Student: The target is an alpha/beta hydrolase-1 domain-containing protein from Actinomycetes, possibly just one domain of it. Its sequence is: MTDFESVWSDLQGVTFEQGYLTTAQGVRTRYLRAGEPDRPLLMLLHGSGGHAEAYVRNLAAHAEHFWTWAIDMLGHGYTDKPGHPLEIRHYVEHLMAVLCAIGAQRASISGESLGGWVAARAAV

The starting nanobody, numbered sequentially rather than by an antibody scheme, is: QVQLQESGGGLVQPGGSLRLSCAASGSISSYLLMGWYRQPPGKQREWVATIYSDGEIEYADSVKGRFAISRDNAKNTVYLQMNDLKPEDTAVYYCNAFSSKMFSWGQGTQVTVSS

In silico complex, binder last:
């Protein structure tokens, strides 16, 4: 059992929220977020085998300039885990669905693994 | 940074056809994917079709065989050919673009299918 109430104390000067959203496709997605909603959106994506906590310590720095989100990607952490093997397109589709659910017109994307799994998709 | 502008929407009878265009302000050959979503009245935006940088294409089950996505890199434009339109295809259609560093939506174009 994870106690999410204890995580916010690690980020002096920045309050962050943990929660869930459900995409239009029914994927229950765990997120962390910080910053003001009227700021440009920044999405932080963890690497393979990771989860959103990889970015908890960076939320404060980004929140000063961005409405900063970090999610557990499809099949990771506390986000729903489909019962079939996942390909890069499933992660991309899930990310797009999350951005839709947030209502984001635009977003910056940052993360160690984003280029990796997207680049593997484009290797032809 | 990249701006997307949809066009080609309108009112059409059931069984009719429309072709949507999405013009990009920059080169579309640099994106990993582009696609179309739609937002029916009172519902959340839903996925329609995607075209990847390698030319692979995917469609939502509800539009397979009726819709065709394509792109013209020279014109920096992505198209959605919609055939055999049904009332449930009524929505605002949005183009999107996704790269390793950003994504964005267009402004949307209304498609209305009614008699």
């Amino acid at each position: 059992m994870t106690d999410f109430e204890s995580v916010w104390s690690d980020l002096q000067g920045v309050t962050f929220e943990q929660g869930y959203l459900t995409t239009a496709q029914g994927v229950r997605t765990r997120y962390l977020r910080a910053g003001e909603p009227d700021r440009p959106l920044l999405m932080l994506l963890h690497g393979s085998g990771g989860h959103a906590e990889a970015y908890v310590r960076n939320l404060a720095a980004h929140a000063e300039h961005f409405w900063t989100w970090a999610i557990d990607m499809l099949g990771h952490g506390y986000t729903d885990k489909p019962g079939h093997p996942l390909e890069i397109r499933h992660y991309v589709e899930h990310l797009m669905a999350v951005l839709c659910a947030i209502g984001a017109q635009r977003a910056s994307i940052s993360g160690e693994s984003l280029g990796g799994w997207v680049a593997a998709r484009a290797a032809v | 940074q990249v701006q997307l502008q949809e066009s080609g929407g309108g009112l059409v009878q059931p069984g009719g056809s429309l072709r949507l265009s999405c013009a990009a302000s920059g080169s579309i050959s640099s994106y990993l994917l582009m696609g179309w979503y739609r937002q029916p009245p009172g519902k959340q935006r839903e996925w329609v079709a995607t075209i990847y940088s390698d030319g692979e294409i995917e469609y939502a089950d509800s539009v397979k065989g009726r819709f065709a996505i394509s792109r013209d890199n020279a014109k920096n434009t992505v198209y959605l050919q919609m055939n055999d339109l049904k009332p449930e295809d009524t929505a605002v259609y949005y183009c999107n673009a996704f790269s390793s560093k950003m994504f964005s939506w267009g402004q949307g174009t209304q498609v209305t299918v009614s008699s």

Where is the site?

Tutor: It spans the target's helix around Arg89 to Cys100, a loop, the strand from Arg106 to Ile109, and a helix around Val118 to Arg121. All structures and binding effects here are computed, not measured.

Student: What does S100R+M102W in the binder's CDR3 do?

Tutor: It is predicted to strengthen binding, and becomes the parent sequence. The starting nanobody has no reliable placement, whereas this candidate docks, with Arg100 grazing target Ile109 and Gly115, and Trp102 brushing the strand. Such light contacts don't explain the gain.

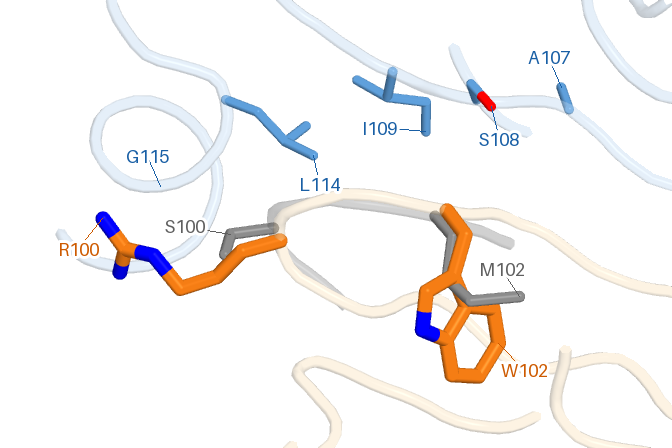
S100R+M102W near target Ala107, Ile109 and Gly115, with old side chains gray, new ones orange and target residues blue. In every panel, a dashed line is a polar contact in that particular model; only those that persist from model to model count as bonds in the text.

Student: And R100V+K101R?

Tutor: That is computed to be strongly unfavorable. In the parent, binder Lys101 forms a backbone hydrogen bond with target Ile109, but the candidate has no dependable pose. Arginine has the same backbone groups, so the cause is unclear.

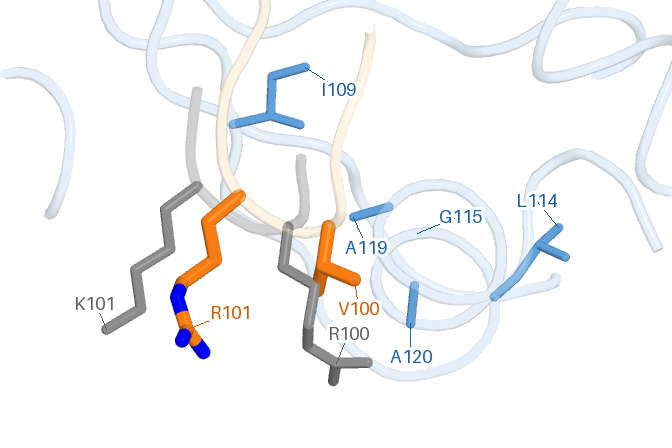
R100V+K101R near target Ile109, Gly115 and Ala119.

Student: What about F98M+F103G?

Tutor: It is far less likely to bind, by the model, and cannot be placed reliably. Binder Phe98 lies against target Leu95, Met96, Leu99, Ile109 and Leu114, while Phe103 covers Leu99 and pairs backbones with Ala107. Removing both rings probably leaves this hydrophobic patch poorly covered.

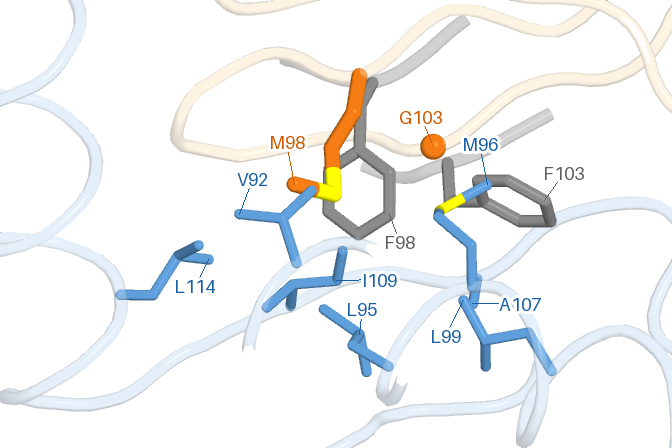
F98M+F103G among target Leu95, Met96, Leu99 and Ala107.

Student: How does Y52K+W102T fare?

Tutor: It is predicted to weaken binding greatly, leaving the pose uncertain. Tyr52 in the binder's CDR2 rests on target Arg121, where lysine might be repelled, though threonine also removes Trp102's light contact with the strand.

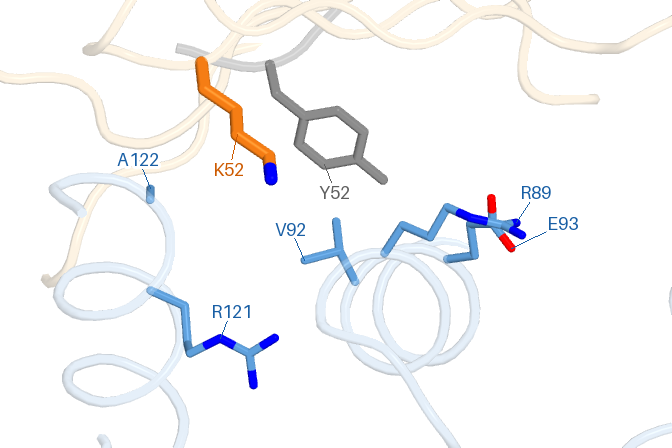
Y52K near target Arg89, Glu93 and Arg121.

Student: L33P+R100Q?

Tutor: The pair is computed to be very unfavorable, with no trustworthy placement. Leu33 in the binder's CDR1 contacts target Val92, while Arg100 only skims the surface. Proline might distort the backbone, though its effect isn't isolated.

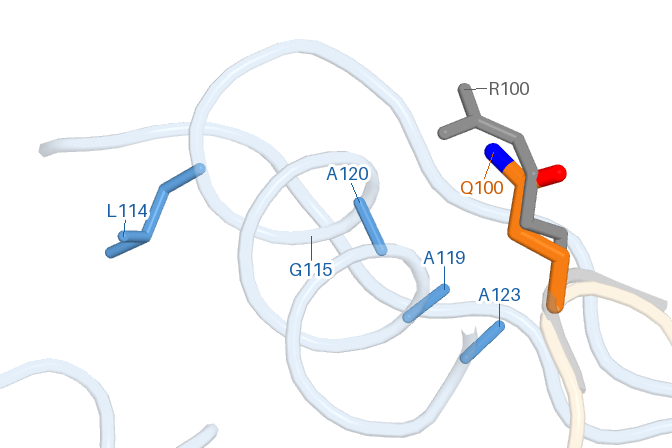
R100Q near target Leu114, Gly115 and Ala119.

Student: What happens with L33V+F98Q?

Tutor: Binding is predicted to weaken sharply, and the docking becomes unreliable. Valine shortens the side chain facing target Val92, and glutamine brings a polar amide to the patch around target Leu95 and Met96. Either could cost hydrophobic contact.

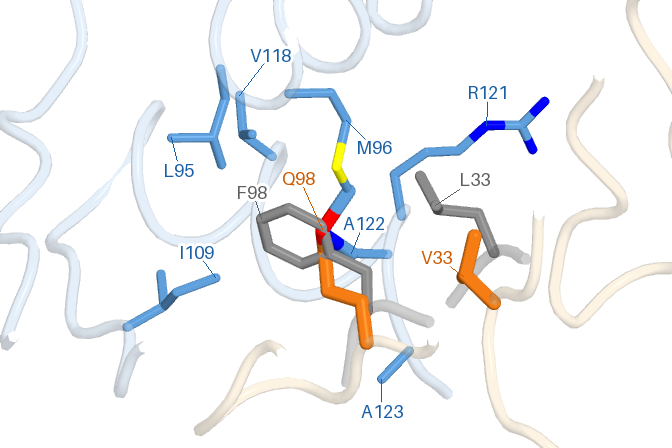
L33V+F98Q near target Leu95, Met96 and Val118.

Student: And L32F+E58Q?

Tutor: This candidate is less likely to bind, by the model, and lacks a settled pose. Binder Leu32 grazes target Leu114 and Val118, where a ring may fit poorly. Glutamine cannot keep binder Glu58's salt bridge with target Arg89, though it also removes a like charge near target Glu93.

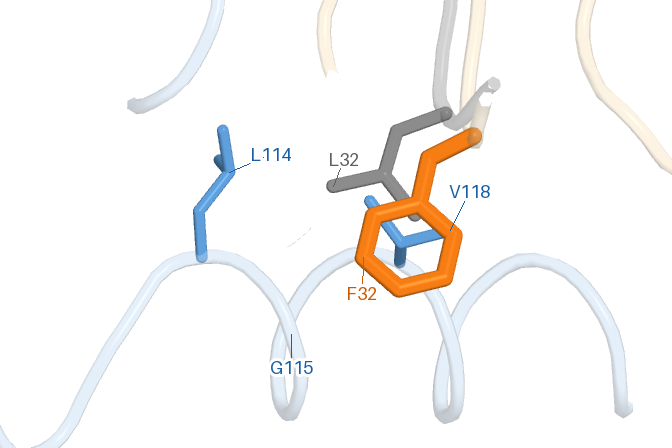
L32F beside target Leu114, Gly115 and Val118.

Student: What does L33W+D54S do?

Tutor: It is computed to be highly unfavorable, again without a credible pose. Tryptophan may be too bulky against target Val92, and serine changes the binder residue resting on target Ala122.

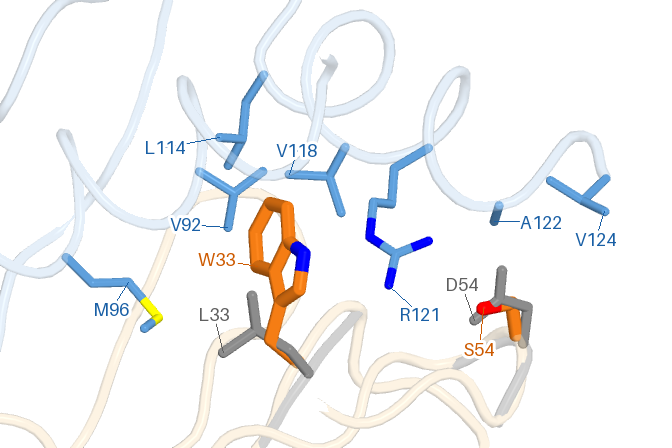
L33W+D54S laid onto the parent's pose, near target Val92, Arg121 and Ala122.

Student: How about D54Q+K101R?

Tutor: It is predicted to weaken binding. Binder Arg101 keeps the backbone bond to target Ile109, but Gln54 only brushes target Val124, where aspartate sat against Ala122. Binder Tyr52 and Glu56 also leave target Arg121, which suggests CDR2 loosens.

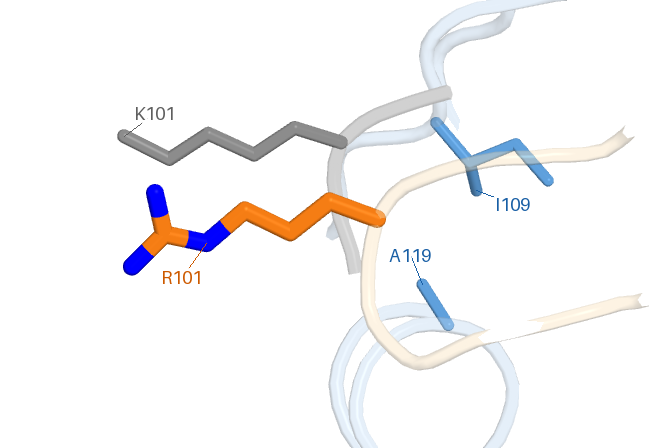
K101R near target Ile109 and Ala119.

Student: And E58K+F98L?

Tutor: This is computed to be strongly favorable, and becomes the parent sequence. Binder Lys58 forms a salt bridge with target Glu93, though it sits near the like-charged Arg89. Binder Glu56 now bridges to Arg89, and Tyr52 moves from target Arg121 to Glu93.

Binder Leu98 touches less than phenylalanine did, keeping target Leu95 and Met96, while binder Leu32 gains target Val92. Better charge pairing and a smaller side chain may together reseat the nanobody.

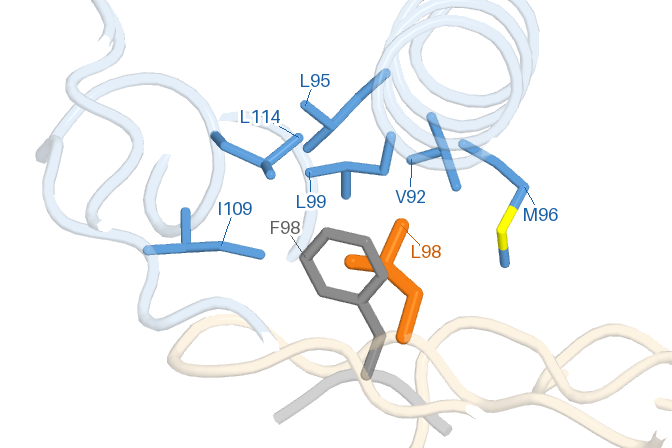
F98L among target Val92, Leu95, Met96 and Ile109.

Student: What about K58E+R100S?

Tutor: That is much less likely to bind, by the model. Binder Glu58 bridges to target Arg89 again but sits near the negative Glu93, and binder Tyr52 loses its hydrogen bond to Glu93. Binder Ser100 merely grazes target Ile109, where arginine lay against Ala119. The charge reversal plausibly unsettles CDR2.

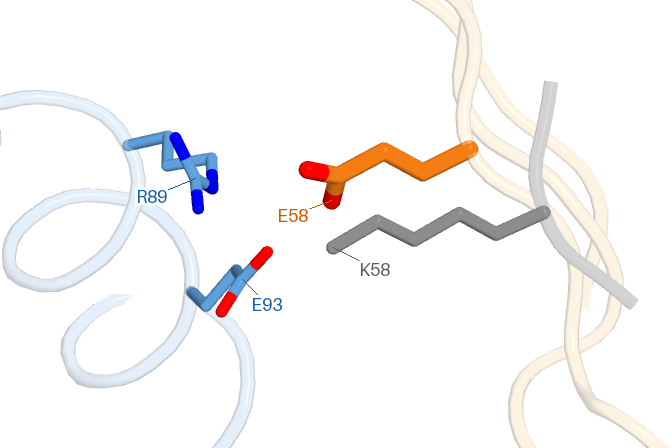
K58E near target Arg89 and Glu93.

Student: L98F+K101N?

Tutor: It is predicted to weaken binding substantially. Binder Asn101 preserves the backbone bond, and Phe98 adds contact with target Val92 and Ile109. Yet binder Leu32 leaves target Val92, Leu33 leaves Met96, and Tyr52 returns to Arg121. The ring may tilt the nanobody, trading away more useful contacts.

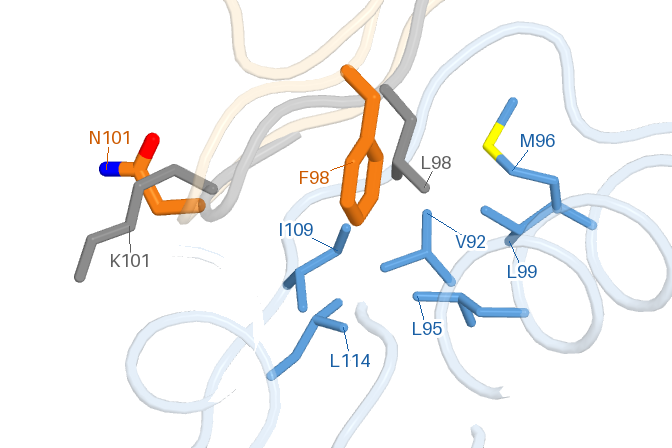
L98F+K101N near target Val92, Leu95, Met96 and Ile109.

Student: How does E56I+F103Y do?

Tutor: It is computed to be markedly unfavorable. Binder Tyr103 keeps phenylalanine's contacts and reaches further, to target Ala104 and Arg106. But isoleucine cannot form binder Glu56's salt bridge and hardly reaches target Arg89. That loss is the likelier cause, though the added hydroxyl could contribute.

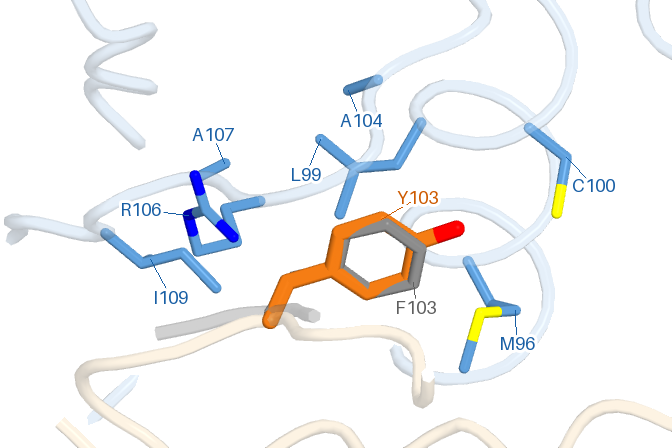
F103Y among target Met96, Leu99, Ala104 and Arg106.

Student: And Y52E+R100Q?

Tutor: Predicted binding is about unchanged, so the parent stays. Binder Glu52 still contacts target Arg89, but replaces the hydrogen bond to Glu93 with a nearby like charge. Binder Gln100 leaves target Ala119 to contact Gly115 and hydrogen-bond with Ser113. Losses and gains may cancel.

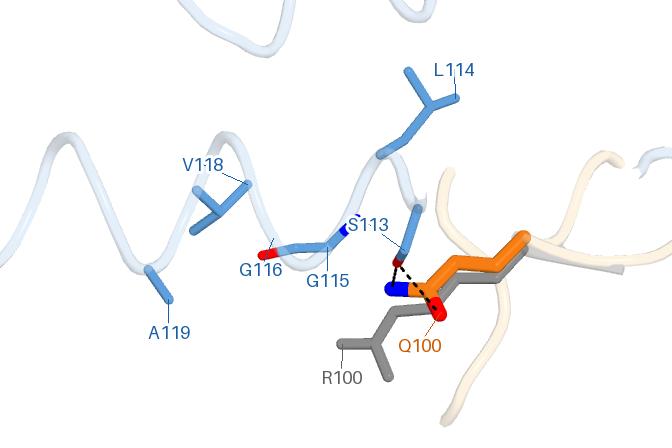
R100Q near target Ser113, Gly115 and Ala119.

Student: What does R100S+K101S do?

Tutor: It is computed to be neutral and isn't carried forward. Binder Ser100 gives up target Ala119, and Ser101 keeps the backbone bond to Ile109. Neither long side chain seems necessary here, which points toward K58E as the main problem in K58E+R100S.

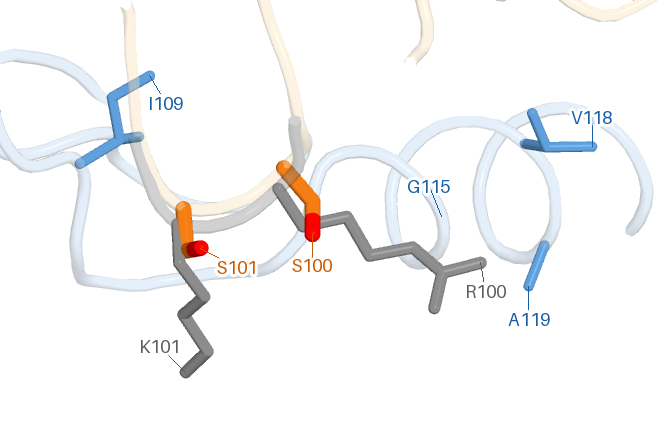
R100S+K101S near target Ile109, Gly115 and Ala119.

Student: R100A+S104V?

Tutor: It is about as likely to bind, by the model, so the parent remains. Binder Ala100 still meets target Ala119. Binder Val104 sits more closely against target Arg106 than serine did, and binder Val2 gains a hydrogen bond there, without evident benefit.

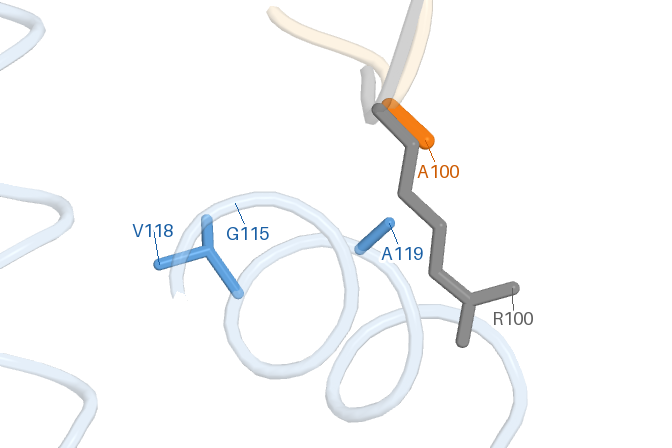
R100A near target Gly115, Val118 and Ala119.

Student: And L33V+N96D?

Tutor: Binding is predicted to weaken considerably. Binder Val33 still contacts target Val92 and Met96, Asp96 still contacts Met96, and binder Arg100 loses Ala119. These contacts explain little, though a charge against methionine or a shorter side chain at 33 could be costly.

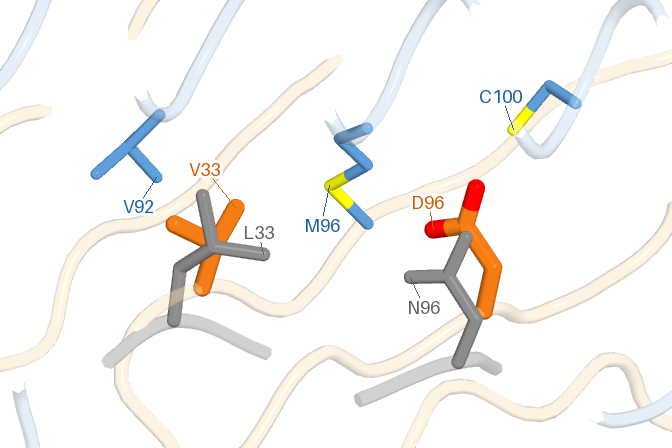
L33V+N96D near target Val92, Met96 and Cys100.

Student: Which design comes out best?

Tutor: The one carrying E58K+F98L+S100R+M102W. It is far more likely to bind than the start, by the model, although its interface is only moderately certain. Its sequence is: QVQLQESGGGLVQPGGSLRLSCAASGSISSYLLMGWYRQPPGKQREWVATIYSDGEIKYADSVKGRFAISRDNAKNTVYLQMNDLKPEDTAVYYCNALSRKWFSWGQGTQVTVSS

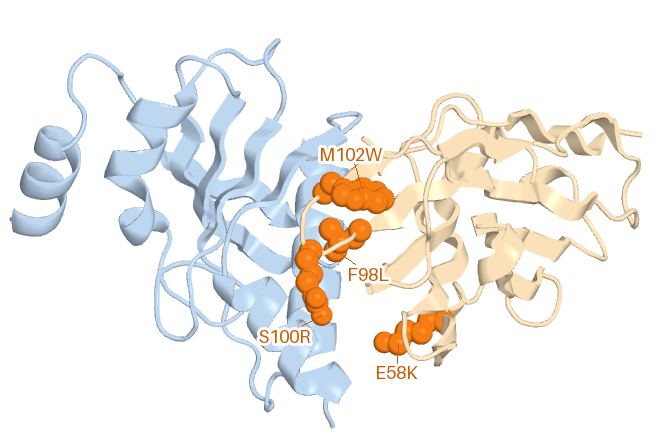
The final complex, with the target pale blue, the binder pale orange and side chains differing from the start as orange spheres.

Student: So what does this target want from a binder?

Tutor: The predictions favor hydrophobic cover for target Val92, Leu95, Met96 and Leu99, supplied by binder Leu32, Leu33, Leu98 and Phe103, with neutral Asn96 alongside. They also favor matched charges in CDR2: binder Asp54 facing target Arg89 and Arg121, Glu56 facing Arg89, and Lys58 facing Glu93.

Binder residues 101, 103 and 105 pair backbones with target Ile109, Ala107 and Gln105, and the side chains at 100, 101 and 104 appear to have some freedom.

Because the substitutions come in pairs, individual roles remain inferences. Still, the predictions argue against replacing binder Leu33, putting an aromatic or polar residue at 98, removing the ring at 103, losing the acid at 56, or placing an acid at 58 or 96.